User: How does this nanobody sit on its target, a plasmid stabilization protein from the Terrabacteria group?

Target: MNSYEIIVTPDAEADLYEIKNYIAKTLLVSDVALNYIRVIRNEMEKLSYMADSIAPVAREPWHSRGVRKISAKNFYIYYRPDEVSGRVYVLNVIYAKRDQLKVLNKMNLYD

Starting design: EVQLVESGGGLVQPGGSLRLSCAASGFTFSRSTMSWVRQAPGKGLEWVATIFGLLGLPDYVDSVKGRFTISRDNAKKSLYLQMNSLRAEDTAVYYCAKNKGDISRNSFDYRGQGTLVTVSS

Expert: With each chain numbered sequentially, binder Gly101 and Asp102 in CDR3 hydrogen-bond along a target strand at Glu5, Ile6 and Val8. Binder Ile103 sits between that strand and a helix, against target Ile6, Arg41, Met44 and Glu45, while binder Arg105 reaches target Asn42 and Glu45.

In CDR2, Phe52, Leu54, Leu55 and Leu57 cover the target's helices, and CDR1's Arg31 forms a salt bridge with target Glu13. All structures and outcomes here are computed predictions, not laboratory measurements.

User: Does the binder replacement Gly101→Asn leave binding intact?

Expert: No, it is predicted to impair binding. Glycine makes a backbone hydrogen bond to target Glu5, whereas the mutant cannot be placed reliably. The loop may need glycine's flexibility or small size beside the strand.

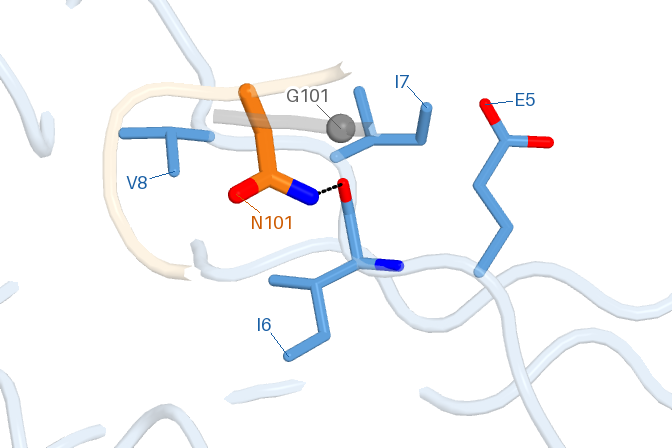
Gly101→Asn near target Glu5 and Ile6, with the old residue gray, the new one orange and target residues blue. Dashes in these pictures mark polar contacts in a single prediction; some don't hold up in repeat predictions, and the text doesn't count them.

User: Is Ile103→Tyr favourable or unfavourable?

Expert: Unfavourable, by prediction. Isoleucine nestles against target Ile6 and Met44, and with tyrosine the binding arrangement becomes uncertain. A long ring with a polar tip may fit this greasy spot poorly.

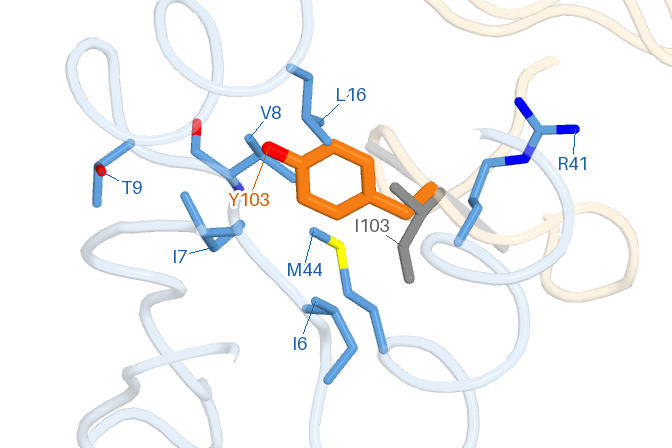
Ile103→Tyr laid onto the earlier design's pose, near target Ile6, Arg41 and Met44.

User: Any binding benefit from Leu57→Val?

Expert: None, it is a predicted liability. Leucine rests on target Leu34 and Ile37. The shorter valine may not reach them, though there is no dependable pose to confirm that.

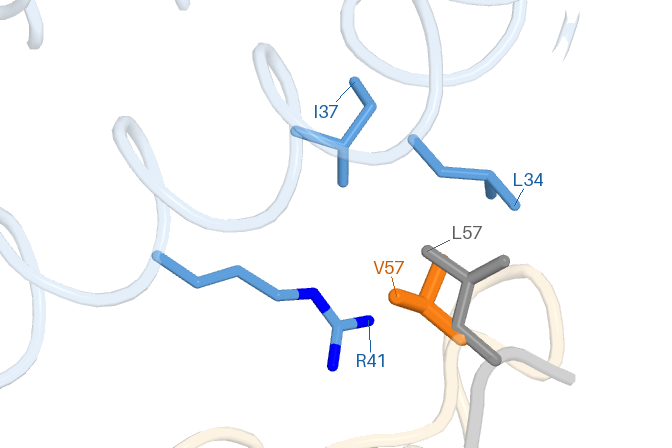
Leu57→Val beside target Leu34 and Ile37.

User: Does the Gly53→Arg mutant enhance binding?

Expert: Yes, it enhances predicted binding and becomes the best design so far. This CDR2 glycine has no consistent partner, while arginine hydrogen-bonds to the backbone of target Val8 and forms a salt bridge with target Glu13. Its long, positive side chain thus links strand and helix.

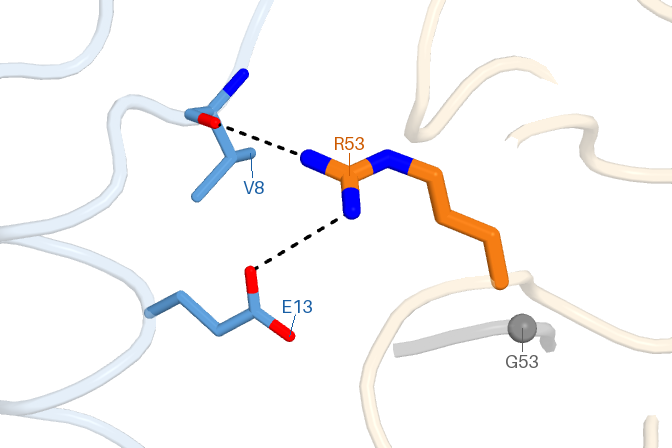
Gly53→Arg beside target Val8 and Glu13.

User: With Arg53 kept, does Leu54→Ile leave binding intact?

Expert: Yes, and it greatly improves predicted binding, giving the new best design so far. Both side chains lie against target Val8 and Glu13, so the contacts don't explain the gain. Isoleucine branches closer to the backbone, which might steady the loop.

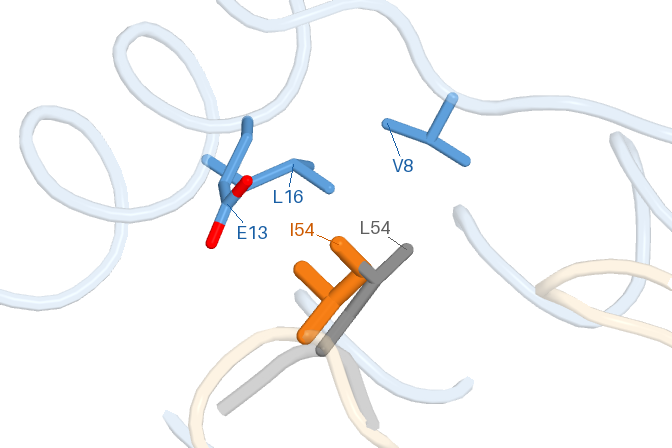
Leu54→Ile near target Val8, Glu13 and Leu16.

User: On top of Arg53 and Ile54, is Leu55→Ile favourable or unfavourable?

Expert: Unfavourable, as modelled. Leucine touches target Leu16, Tyr17, Lys20 and Ile37, and isoleucine keeps only Tyr17 and Ile37, suggesting poorer reach across the helices. Binder residues 57 to 59 gain contacts with target Arg38, but binder Ile103 loses target Val8, and binder Arg105 loses hydrogen bonds.

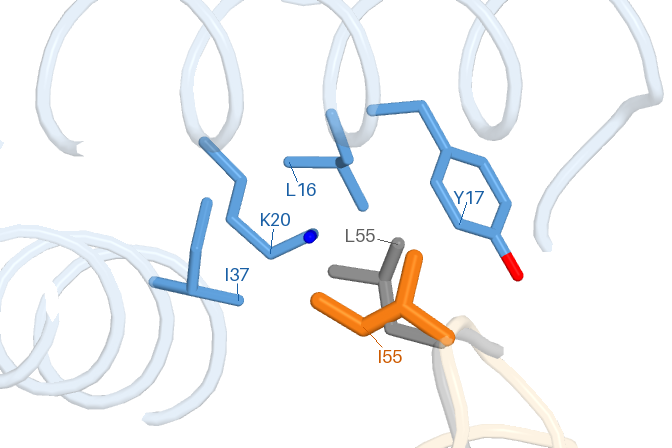
Leu55→Ile among target Leu16, Tyr17, Lys20 and Ile37.

User: Any benefit from Asp102→Ile?

Expert: None, it is a large predicted liability. Aspartate pairs backbone to backbone with target Ile6, rests against target Val8 and hydrogen-bonds to its backbone. The mutant has no reliable placement, perhaps because a nonpolar side chain cannot support that bonding.

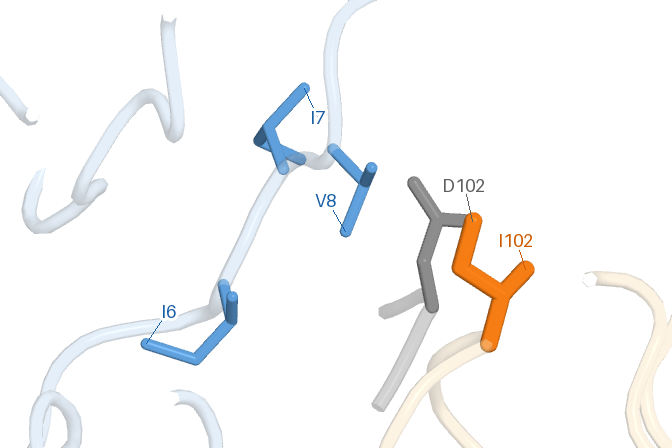
Asp102→Ile beside target Ile6, Ile7 and Val8.

User: Does Asp102→Trp enhance binding?

Expert: No, it sharply reduces expected binding. Aspartate's pairing with the target strand gives way to an uncertain pose. The bulky ring plausibly obstructs such a close approach.

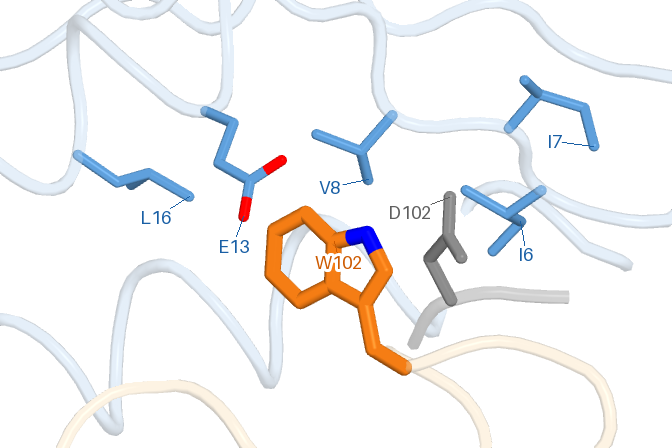
Asp102→Trp near target Ile6, Val8 and Glu13.

User: Does Leu57→Trp leave binding intact?

Expert: No, modelled binding is impaired. Tryptophan keeps target Leu34 but trades target Ile37 for Arg41. Since valine also fares worse, this patch seems to suit leucine's intermediate size.

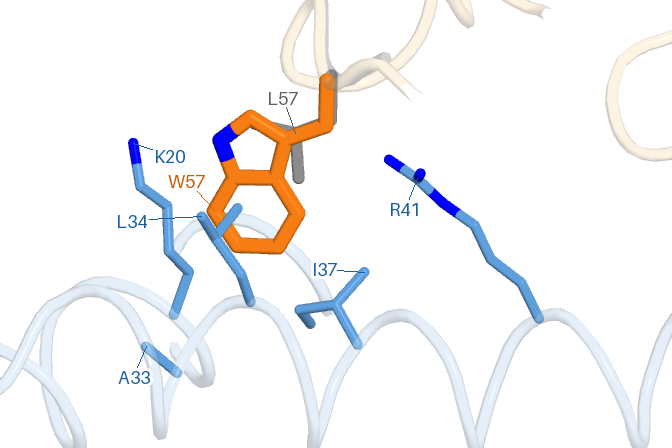
Leu57→Trp near target Leu34, Ile37 and Arg41.

User: Is Asp102→Thr favourable or unfavourable?

Expert: Strongly unfavourable in the prediction. The binder no longer settles convincingly against target Ile6 and Val8. Threonine can hydrogen-bond, so polarity alone seems insufficient, and aspartate's shape or charge probably matters.

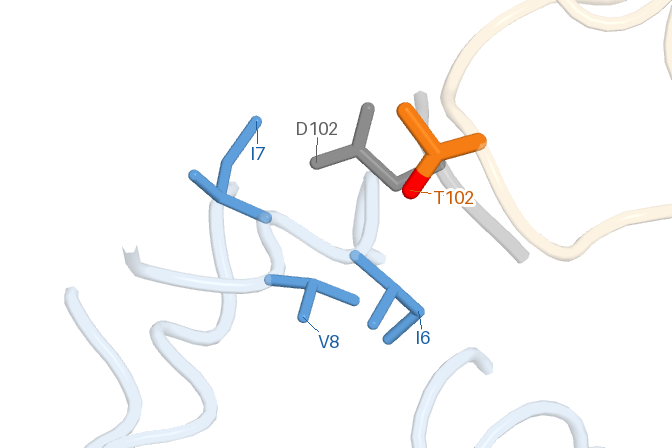
Asp102→Thr alongside target Ile6, Ile7 and Val8.

User: Any binding benefit from Arg53→Leu?

Expert: None, the computed penalty is large. Leucine loses both the salt bridge to target Glu13 and the hydrogen bond to target Val8, finding no steady partner. Elsewhere the binder gains contacts with target Arg38 and Arg41 and loses others with Val8 and Asn42. The position appears to need polar chemistry.

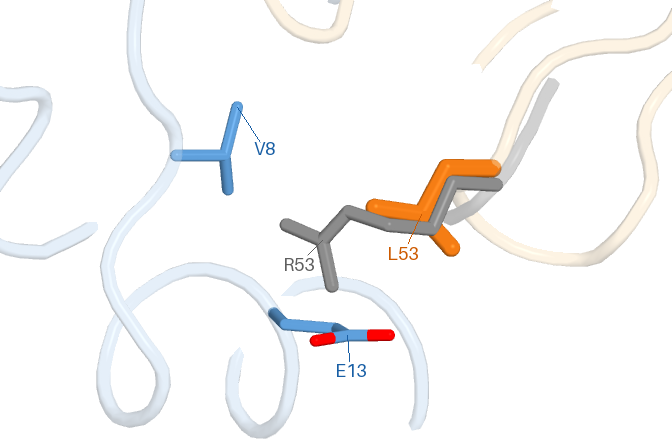
Arg53→Leu near target Val8 and Glu13.

User: Does the Arg53→Lys mutant enhance binding?

Expert: No, it reduces predicted binding. Lysine keeps the salt bridge to target Glu13 but misses the backbone of target Val8. Binder Ile103 also loses Val8, while binder Asp102 picks up target Ile7. Charge seems to do part of the job, with arginine's broad tip needed to serve both partners.

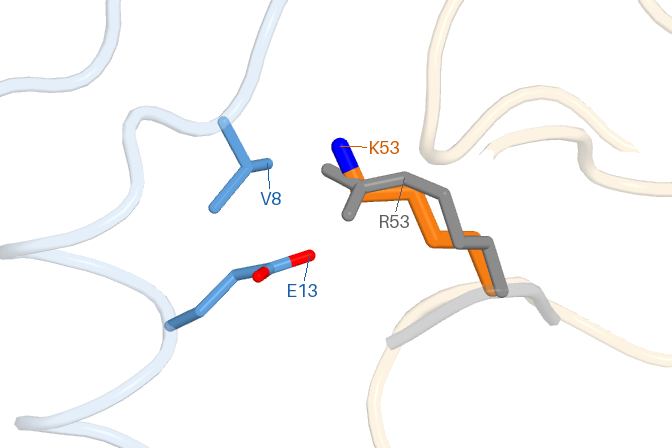
Arg53→Lys beside target Val8 and Glu13.

User: Does Ile54→Asn leave binding intact?

Expert: No, it is expected to impair binding severely. Isoleucine covers target Val8 and Glu13, and no trustworthy pose emerges with asparagine. A polar amide is probably a poor substitute for that hydrocarbon packing.

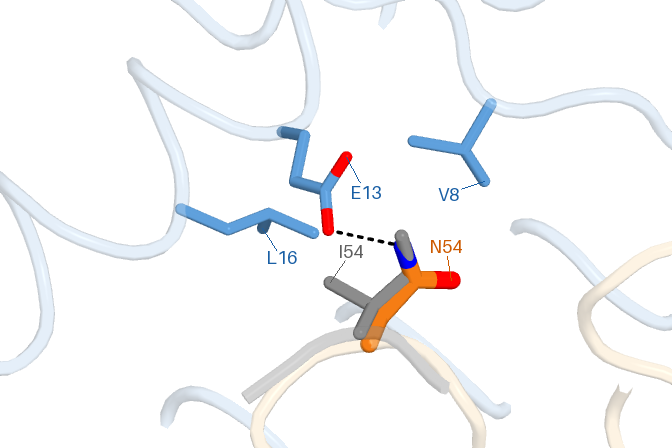
Ile54→Asn near target Val8, Glu13 and Leu16.

User: Is Ile103→Leu favourable or unfavourable?

Expert: Very unfavourable, as computed. Leucine retains target Ile6, Val8, Arg41 and Met44 but loses Glu45, and binder Arg105 loses its hydrogen bond to target Asn42. Size is unchanged, so the site seems sensitive to where the side chain branches.

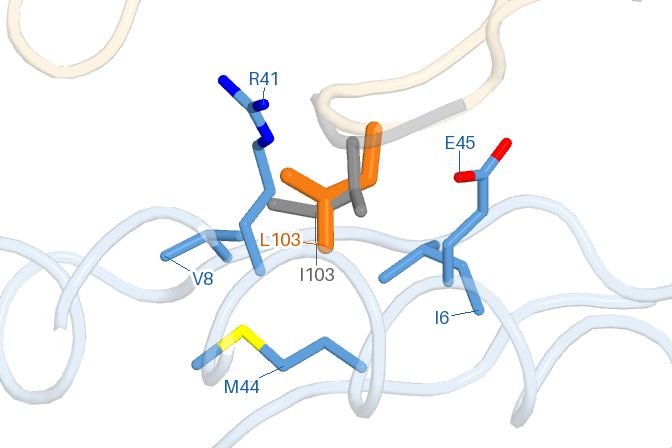
Ile103→Leu among target Ile6, Val8, Arg41, Met44 and Glu45.

User: Any benefit from Ile54→Met?

Expert: None, it is a major predicted liability. Methionine keeps target Val8 but leaves Glu13 for target Leu16 and Arg41. Reaching further evidently doesn't help, and isoleucine's compact shape may matter more than hydrophobicity alone.

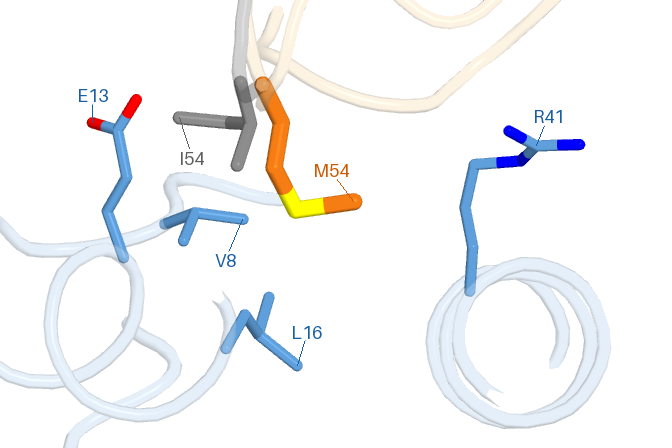
Ile54→Met among target Val8, Glu13, Leu16 and Arg41.

User: Does Asp102→Gly enhance binding?

Expert: No, modelled binding falls steeply. Glycine could in principle keep the backbone pairing with target Ile6, yet the mutant's placement is unresolved. Aspartate's side chain may hold the loop in position against target Val8.

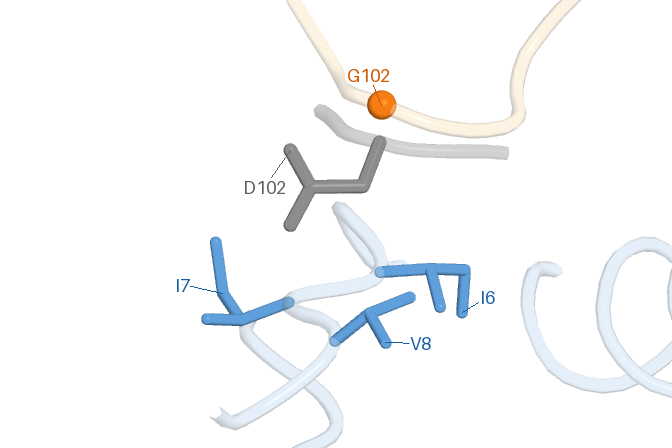
Asp102→Gly beside target Ile6, Ile7 and Val8.

User: Does Ile103→Trp leave binding intact?

Expert: No, predicted binding weakens. Tryptophan keeps most of isoleucine's partners and adds a backbone hydrogen bond to target Arg41, which also gains a salt bridge from binder Asp59. As with leucine, however, packing against target Glu45 and binder Arg105's bond to target Asn42 disappear, which may outweigh the additions.

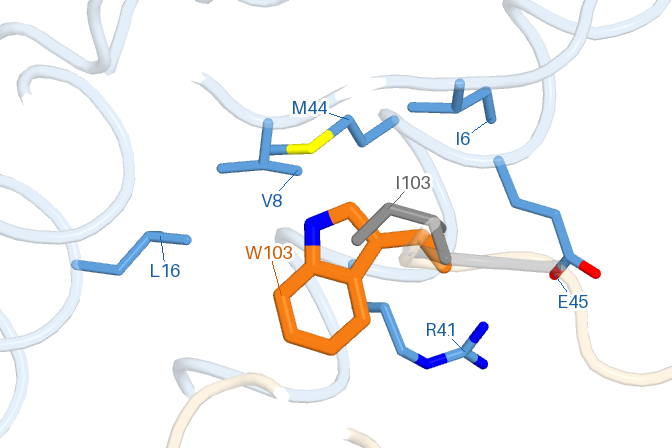
Ile103→Trp among target Ile6, Arg41, Met44 and Glu45.

User: Is Asn106→His favourable or unfavourable?

Expert: Favourable by prediction, making this the best design so far. Either residue at this CDR3 position only grazes target Glu45, so the contacts leave the improvement unexplained.

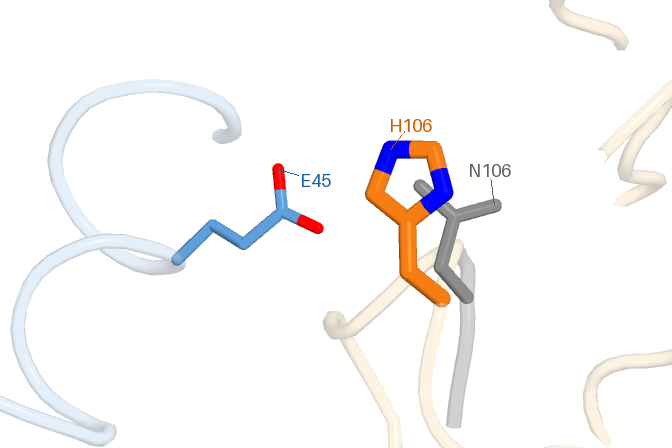
Asn106→His near target Glu45.

User: With His106 in place, any benefit from Asp102→Ile?

Expert: None, it remains a large predicted liability. Aspartate's bonds to target Ile6 and Val8 again give way to an uncertain arrangement, suggesting that histidine does not ease the reliance on this strand.

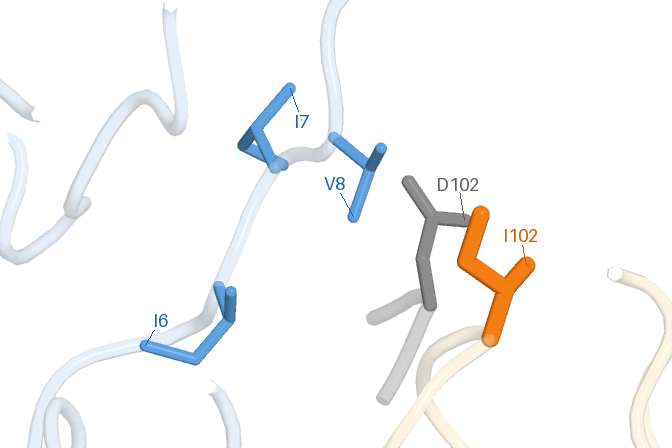
Asp102→Ile next to target Ile6, Ile7 and Val8.

User: Which design is best overall?

Expert: The one carrying Gly53→Arg, Leu54→Ile and Asn106→His. It is predicted to bind far better than the start, with a confidently modelled interface.

Final design: EVQLVESGGGLVQPGGSLRLSCAASGFTFSRSTMSWVRQAPGKGLEWVATIFRILGLPDYVDSVKGRFTISRDNAKKSLYLQMNSLRAEDTAVYYCAKNKGDISRHSFDYRGQGTLVTVSS

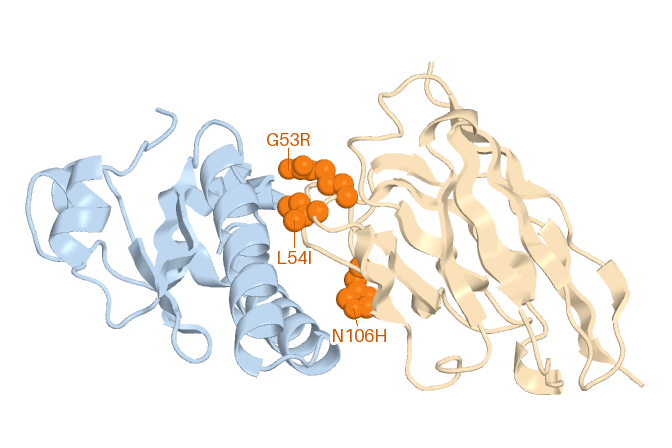
The final complex, with the target pale blue, the binder pale orange and side chains that differ from the start as orange spheres.

User: What does this target want from a binder?

Expert: The predictions favour hydrogen bonds along the target's strand and closely fitted hydrophobic side chains on its helices. In CDR3, that means Gly101 and Asp102 against target Glu5, Ile6 and Val8, with Ile103 between strand and helix. Binder Arg105 pairs with target Glu45, though no mutant tests it, and binder His106 is preferred to asparagine for unclear reasons.

In CDR2, they favour Arg53 bridging target Val8 and Glu13, Ile54 against the same residues, and Leu55 and Leu57 across the helical surface.

They disfavour replacing binder Asp102, putting asparagine at 101 or 54, removing the charge at 53, and adding large rings at 57 or 103. Even leucine and isoleucine are not interchangeable here: the predictions favour isoleucine at 54 and 103, but leucine at 55.